A tryptophan on a helix of the target, an HMG box domain-containing protein from Penicillium, stood out in a site that also held two phenylalanines, several acidic side chains and a loop with accessible backbone. All structures were predicted, and every binding outcome was inferred from them rather than measured.

Target sequence: MLSNYKSIDTFLSNHYTFKRGLPWGFAIYRCSYKDDSAWNRLLQHLEERIKTDLEYNKRMDLLPHHQFVINDDVNKFNGATSHDIRDHFNTWVKDQLPQVVASPDVLEHLQSSNRGLAPEYYLGARWNFCLFVDDFCLDALEHIDSINGPVVKILSKQWGNLSPEERKYQIHPDWHDGETDDELEMVGWMYIPTCECVWWYDLLEDQTAHWDGFYLRPPQLFDGCNIVDVGKDLARIRYQS

Starting minibinder, 77 residues: DYIEETVESLLEQAKDLTPNKVKKLSYFQLAKAAQYSPEEAEELADDFVDILRELYEETGNEDYLDVIESVVEEMSR

Computed backbone of the complex, before any changes:
């Protein structure tokens, strides 16, 4: 009676909405370009964590169908903010939908029936959420204590049509891209442990709205049974440059 | 014991968290427990309600009553 990533199963079998053979997995954006080896080690780490998670949950059958969409372009993404990544991800999803849905009739239905929501809103995690990796994520992997594992940043696309004024956070000089210990604002992204990527994918595949229920304002995150703060010292070091 | 460890963890962390964060932590732990055992998730939820009631009695903060209601509604799905 295992939770067993049932929402991923539903996606993989949905040949009425999607073309056959589509992979599951997040798009991921490289935002740090100081160290190619550190980036490659993070990607390898994510792959190994996904494999370990699927093995633990007796779902190794899902692994051959997993594929990240890697976005690695220094001219586009070096030092990109969550807003920059969200803008690119919105465009990418819009361009992908005609290619991934089962037929033009499906696309037309999605475009006409969502009552102001994006056509992809109910289509699952791959189309509504992505990962992004900045200097802090790479530094965390390279300097972590044994207990608090490395992190990636996960981003909600739905937060995306804000005016420039609405995109401004109250930014403390020592914080980055809306990080604070103040829970009063949602900033459209958060940290997750690298070992929880499959769990978050299946959760958000089940319902896009789970984002609001499980959201923690960065730099806090859920780590096992706890709420933890990812590396106040690492964030301070990064800010000092 | 997993249940006892999870209950002790919530109680310890709740001392320093806002009621909204206690709610979110409760949801996260219940979702994890339900992944493997709906029966353990229900037992855990009962223990969480007891903790939340105690927090309300100790602090007078009525937000904990709202958290209890949210936990009960989530387990009813």
């Amino acid at each position: 009676m295992l939770s067993n990533y049932k929402s991923i199963d539903t996606f993989l079998s949905n040949h009425y909405t999607f073309k056959r053979g589509l992979p599951w997995g997040f798009a991921i954006y490289r935002c740090s370009y100081k160290d190619d080896s550190a980036w490659n080690r993070l990607l390898q780490h994510l792959e190994e964590r996904i494999k370990t998670d699927l093995e633990y949950n007796k779902r190794m059958d899902l692994l051959p169908h997993h594929q990240f969409v890697i976005n690695d372009d220094v001219n586009k993404f070096n030092g990109a903010t969550s807003h920059d990544i969200r803008d690119h991800f919105n465009t990418w999803v819009k361009d992908q939908l005609p290619q991934v849905v089962a037929s033009p009739d499906v696309l037309e239905h999605l475009q006409s029936s969502n009552r102001g929501l994006a056509p992809e809103y109910y289509l699952g995690a791959r189309w509504n959420f992505c990962l992004f990796v900045d200097d802090f994520c790479l530094d965390a992997l390279e300097h972590i204590d044994s207990i608090n594992g490395p992190v990636v940043k996960i981003l909600s696309k739905q937060w995306g049509n804000l005016s420039p004024e609405e995109r401004k956070y109250q930014i403390h000089p020592d914080w980055h891209d809306g990080e604070t210990d103040d829970e009063l604002e949602m900033v459209g992204w958060m940290y997750i442990p690298t070992c929880e990527c499959v769990w978050w994918y299946d959760l958000l595949e089940d319902q896009t709205a789970h984002w609001d229920g499980f959201y923690l304002r960065p730099p806090q995150l859920f780590d096992g049974c706890n709420i933890v703060d990812v590396g106040k010292d690492l964030a301070r070091i990064r800010y000092q440059s | 014991d997993y249940i006892e460890e999870t209950v002790e963890s919530l109680l310890e962390q709740a001392k320093d968290l806002t009621p909204n964060k206690v709610k979110k932590l409760s949801y996260f732990q219940l979702a994890k427990a339900a992944q493997y055992s709906p029966e353990e998730a229900e037992e855990l939820a009962d223990d969480f309600v007891d903790i939340l009631r105690e927090l309300y009695e100790e602090t007078g903060n009525e937000d904990y009553l709202d958290v209890i209601e949210s936990v009960v509604e989530e387990m009813s799905r």

The binder laid its second helix against target W199, F214 and F222, while its first helix met target C225, N226 and I227. Each design was made by mutating the best one so far, called the template.

## Design 1

With F to Y at position 28, predicted binding went up. In the binder's second helix, F28 had rested against target W199, F214 and F222. Tyrosine kept those contacts and also packed against and hydrogen-bonded to target E196, suggesting that its hydroxyl suited the acidic edge of this aromatic patch. This design became the template.

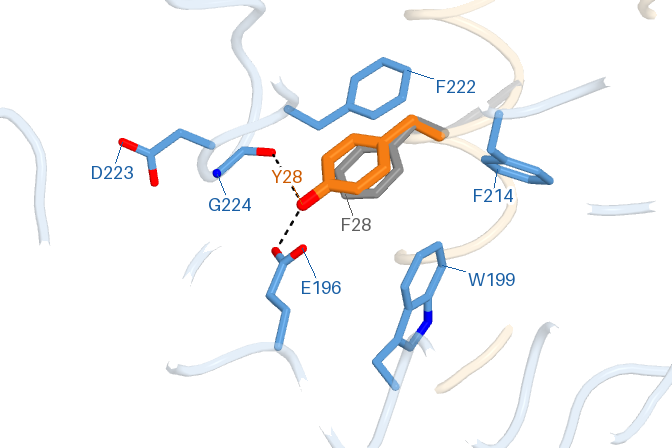
F to Y at position 28, with the old side chain gray, the new one orange, and target residues including E196, W199, F214 and F222 blue. Each close-up shows one of several predicted models, with close polar atoms joined by dashes; the text counts only contacts that most of the models share.

## Design 2

For Q to E at position 13, K to Y at 32, Y to F at 36 and R to L at 77, the computed verdict was much worse binding. Binder Q13 had hydrogen-bonded to target C225, N226 and I227, and binder K32 had formed a salt bridge with target E196; the other two only grazed the surface. The variant could not be placed reliably, so disruption of those polar contacts was only a possible cause.

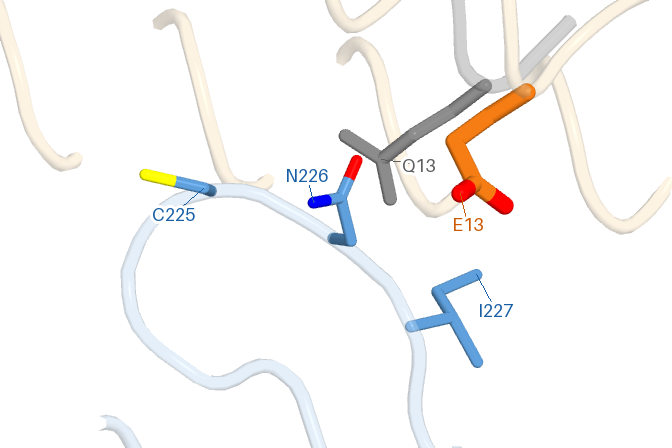
Q to E at position 13, with target C225, N226 and I227.

## Design 3

The variant with S to D at position 9 showed essentially unchanged predicted binding. The first-helix serine's hydrogen bonds to target C225 and N226 disappeared, while binder Q35 gained contact with target S3. Those bonds appeared dispensable, but the template was retained.

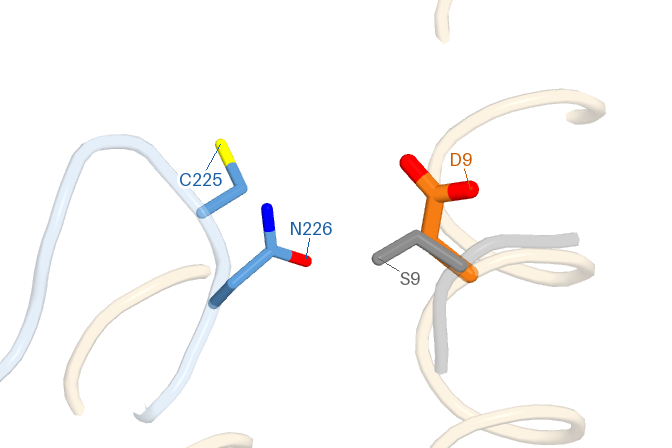
S to D at position 9, with target C225 and N226.

## Design 4

Once L to H at position 25 and Y to Q at 28 were introduced, the binder was predicted to be far weaker. Binder L25 had covered target F222, N226 and I227, next to the aromatic patch occupied by binder Y28. More polar side chains plausibly suited this surface poorly, although no dependable complex emerged and the two effects could not be separated.

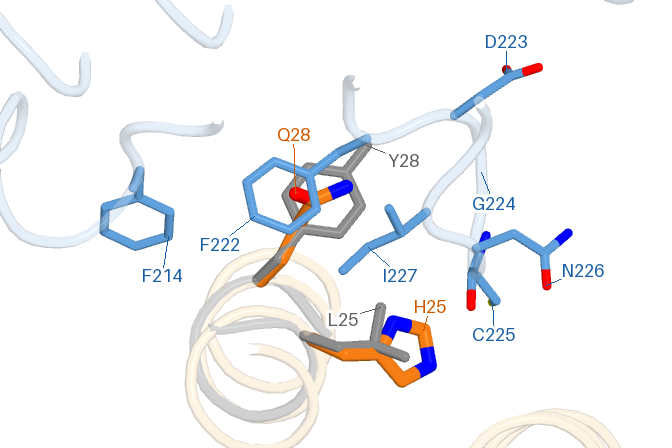
L to H at position 25 and Y to Q at 28, laid onto the earlier design's pose, with target F214, F222, N226 and I227.

## Design 5

Under Q to N at position 13, the modelled interaction was favoured. The shorter amide kept its hydrogen bond to the backbone of target C225 and its packing against N226, but gave up bonds to target N226 and I227. Binder S9 and Q29 also lost hydrogen bonds, whereas binder S9 and L25 gained packing with target C225, and binder K21 with target I227. A snugger fit may have outweighed the lost bonds. N13 was carried forward.

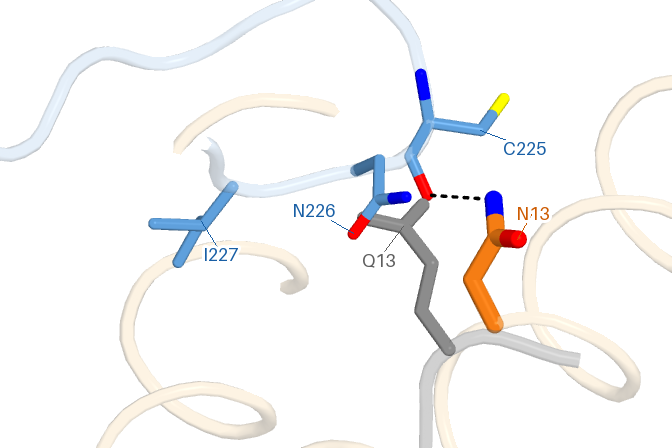
Q to N at position 13, with target C225, N226 and I227.

## Design 6

When T to S at position 18, S to F at 26, Q to F at 35 and E to F at 74 were applied, predicted binding rose. Binder Q35 had contacted target W199, and phenylalanine reached target N4 and Y5 as well. Binder F74, in the fourth helix, newly met target F214. Binder S18 lost the threonine's hydrogen bond to target E183, binder Y36 left target M1, and position 26 still had no stable contact. Added aromatic packing was a likely explanation, though no mutation was isolated. All four entered the template.

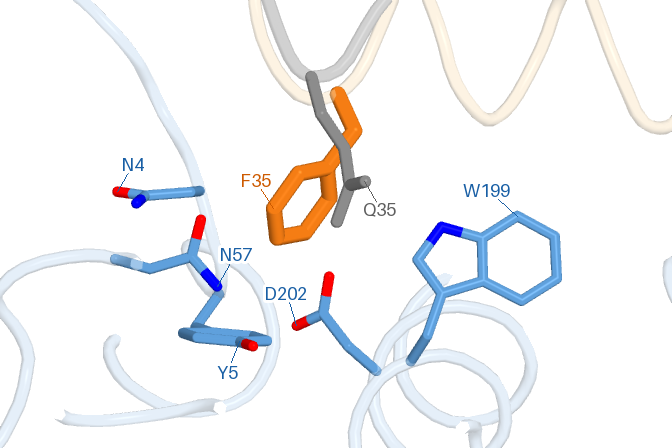
Q to F at position 35, with target N4, Y5, N57 and W199.

## Design 7

The computed verdict on Y to F at position 28 was sharply worsened binding. The ring still lay against target W199, F214 and F222, but no longer engaged target E196. Binder K24 also lost target D212 and L216, and binder F74 lost target F214, so the hydroxyl may have helped seat the wider interface. Y28 stayed.

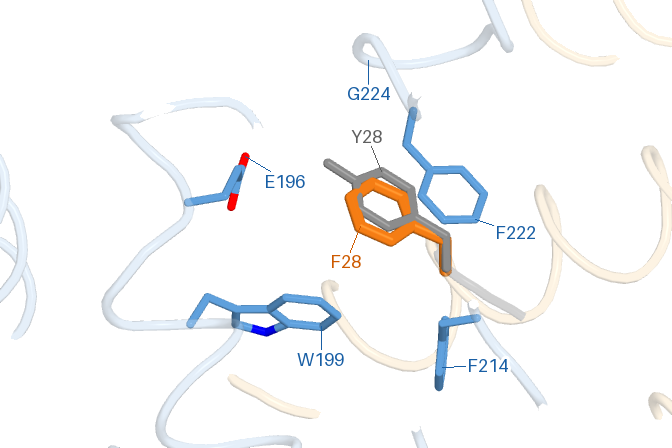
Y to F at position 28, with target E196, W199, F214 and F222.

## Design 8

The variant with K to E at position 21, L to V at 25, F to R at 74 and R to K at 77 showed poorer predicted binding. Binder E21 brought a negative charge near target E183, binder V25 exchanged target N226 for F222, and binder R74 merely brushed target F214. Position 77 lost a marginal contact. Charge repulsion and reduced aromatic packing could both have contributed.

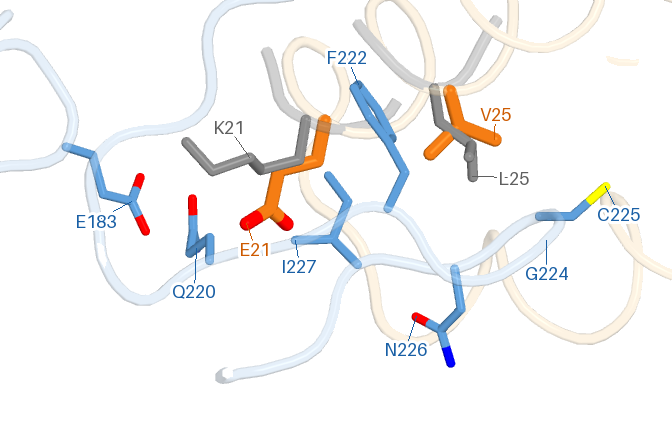
L to V at position 25 and K to E at 21, with target E183, F222, C225 and I227.

## Design 9

Once L to A at position 25 was introduced, modelled binding became far weaker. Leucine had lain against target C225, N226 and I227, whereas alanine scarcely reached target F222. Binder N13 and K24 each lost a hydrogen bond to the target backbone. A methyl group was apparently too small to fill this space and support the neighbouring contacts.

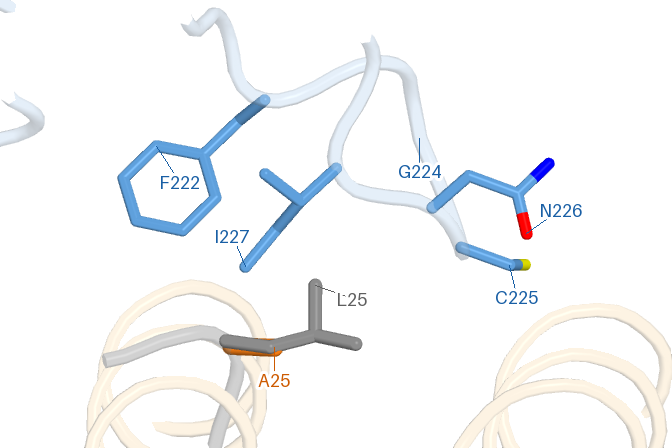
L to A at position 25, with target F222, C225, N226 and I227.

## Design 10

Under R to T at position 77, the predicted interaction was essentially unaffected. The binder's terminal arginine had only grazed target H210, and threonine made no lasting contact, so there was probably little to lose. The template kept R77.

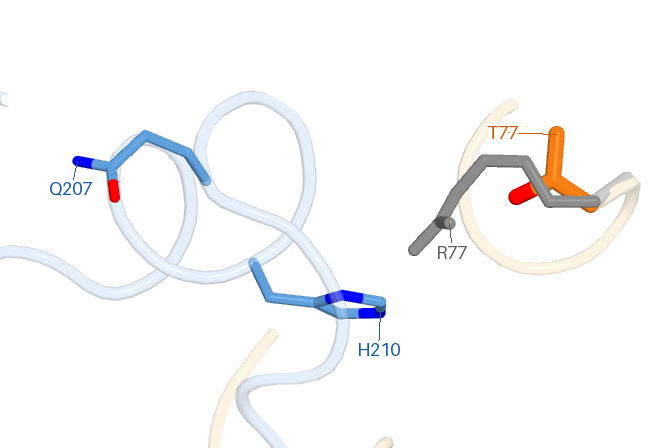
R to T at position 77, with target Q207 and H210.

## Design 11

With L to A at position 10 and N to Q at 13, predicted binding went down. Alanine lost the leucine's contact with target C225, while glutamine regained a hydrogen bond to target N226. Binder L25 also lost target C225, and binder K24 lost target L216 and F222. Packing again seemed to matter more than an extra bond, although either mutation could have been responsible.

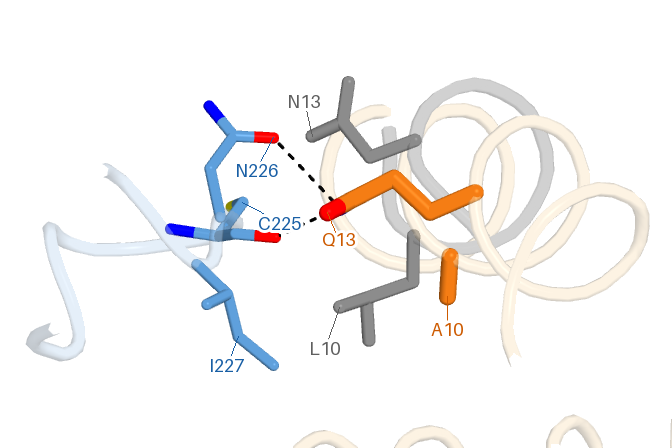
N to Q at position 13 and L to A at 10, with target C225, N226 and I227.

## Design 12

For K to Y at position 24, the computed verdict was much worse binding. This second-helix lysine had donated hydrogen bonds to the backbone of target D212 and Y215 while lying along target Y215, L216 and F222. Tyrosine contacted target G213, L216 and F222 but made neither bond, suggesting that the site called for a flexible chain ending in an amine.

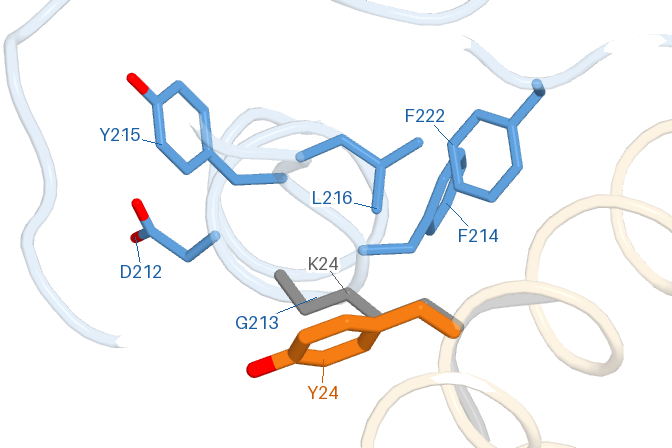
K to Y at position 24, with target D212, G213, Y215, L216 and F222.

## Design 13

The variant with L to K at position 25 showed far poorer predicted binding. Lysine hydrogen-bonded to the backbone of target C225 but lost the leucine's packing on target C225, N226 and I227. Binder S9 and N13 lost their contacts there too. A polar bond seemed a poor substitute for nonpolar bulk.

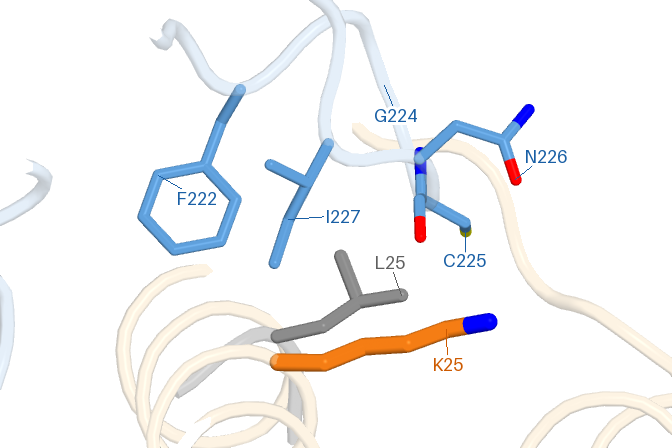
L to K at position 25, with target F222, C225, N226 and I227.

## Design 14

Once L to N at position 10, K to V at 21, Q to N at 29 and K to M at 32 were introduced, the binder was predicted to be weaker. Binder N10 still met target C225, and position 21 shifted from target I227 to E183. Binder N29 lacked the glutamine's bond to the backbone of target G224, while binder M32 kept target W199 but forfeited the salt bridge to E196. These polar losses were plausible causes, though neither was tested alone.

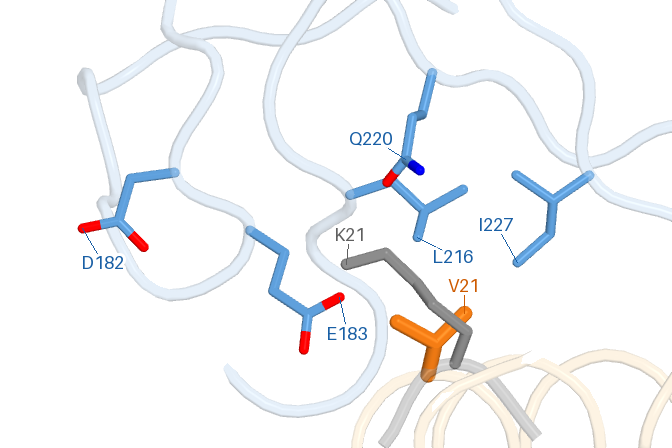
K to V at position 21, with target E183, Q220 and I227.

## Design 15

Under K to L at position 21 and D to H at 47, the modelled interaction was favoured. Binder K21 had contacted only target I227, whereas leucine spanned target E183, Q220 and I227. Position 47, in the third helix, had no stable target contact before or after. Broader packing offered a possible explanation, but the mutations were not separated. Both were carried forward.

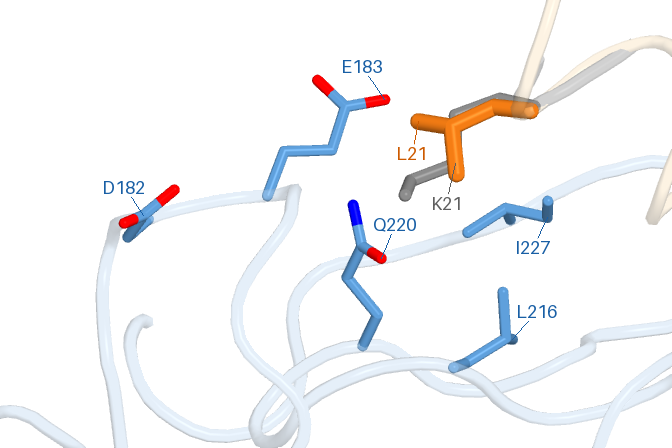
K to L at position 21, with target E183, Q220 and I227.

## Design 16

When P to R at position 38 was applied, predicted binding stayed about flat. The third-helix proline had made no persistent contact, and arginine only skimmed target M1, consistent with a peripheral position. The mutation was not kept.

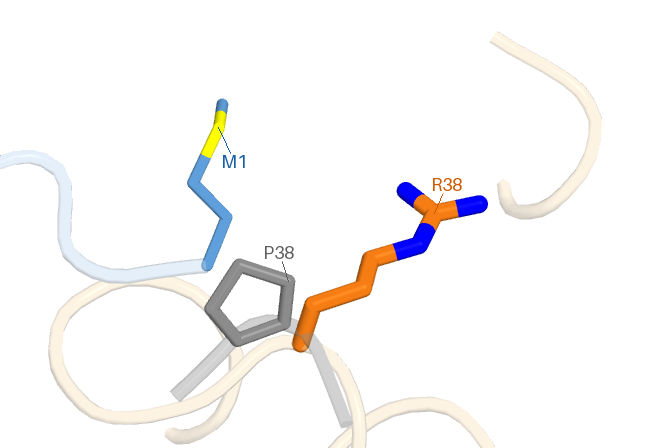
P to R at position 38, with target M1.

## Design 17

The computed verdict on Y to H at position 36 and R to Q at 77 was steady binding. Tyrosine had lightly touched target Y56 and N57, and histidine brushed only N57. Position 77 engaged the target in neither form. The template was unchanged.

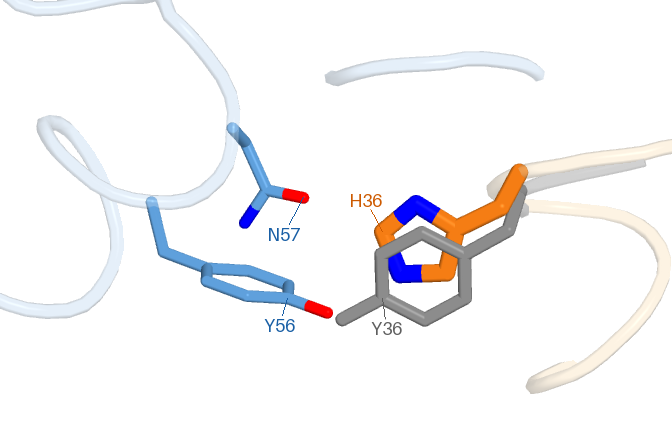
Y to H at position 36, with target Y56 and N57.

## Design 18

The variant with R to Q at position 77 alone showed about the same predicted binding. Neither side chain held a contact with the target, which probably explained the tolerance. R77 remained.

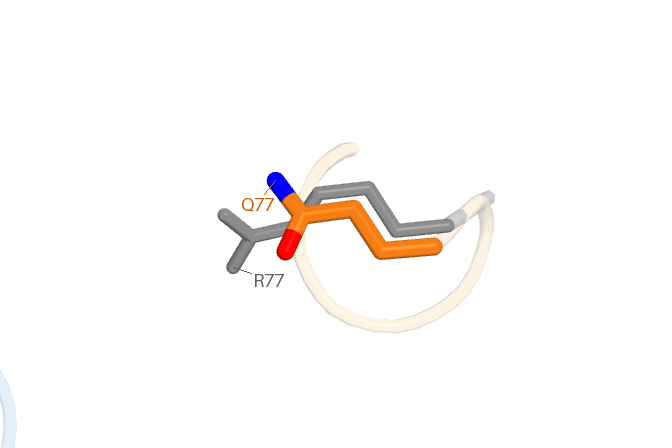
R to Q at position 77, with no target residue close enough to be drawn.

## The resulting design

Design 15 was the best overall, with a confidently modelled interface and far better predicted binding than the start. It carried Q to N at position 13, T to S at 18, K to L at 21, S to F at 26, F to Y at 28, Q to F at 35, D to H at 47 and E to F at 74.

Final sequence: DYIEETVESLLENAKDLSPNLVKKLFYYQLAKAAFYSPEEAEELADHFVDILRELYEETGNEDYLDVIESVVEFMSR

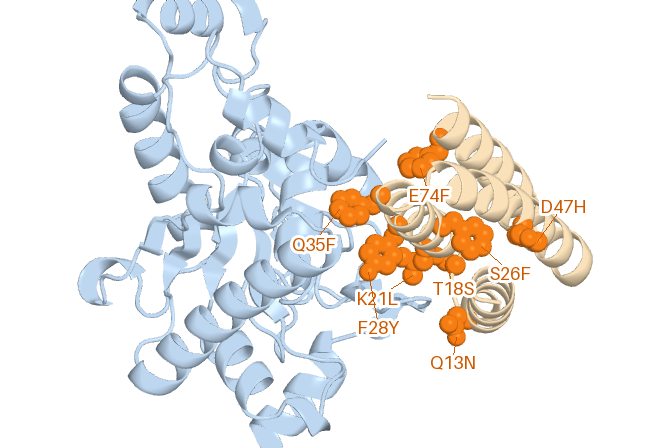
The final complex, with the target pale blue, the binder pale orange and side chains that differ from the start as orange spheres.

The predictions favoured an interface carried by the binder's second helix. The clearest preferences were lysine at position 24 to bond with the backbone of target D212 and Y215, leucine at 25 to fill the space against target C225 to I227, and tyrosine at 28 to cover the aromatic patch while reaching target E196. In the first helix, asparagine was preferred to glutamine at 13.

Support for leucine at position 21, phenylalanine at 35 and 74, and a lysine at 32 paired with target E196 was less direct, coming from combined mutations. Positions 9, 36, 38 and 77 each tolerated a substitution without predicted gain. The predictions argued against a very small or charged side chain at 25, tyrosine at 24, removal of the hydroxyl at 28 and, more tentatively, an acidic residue at 21 beside target E183.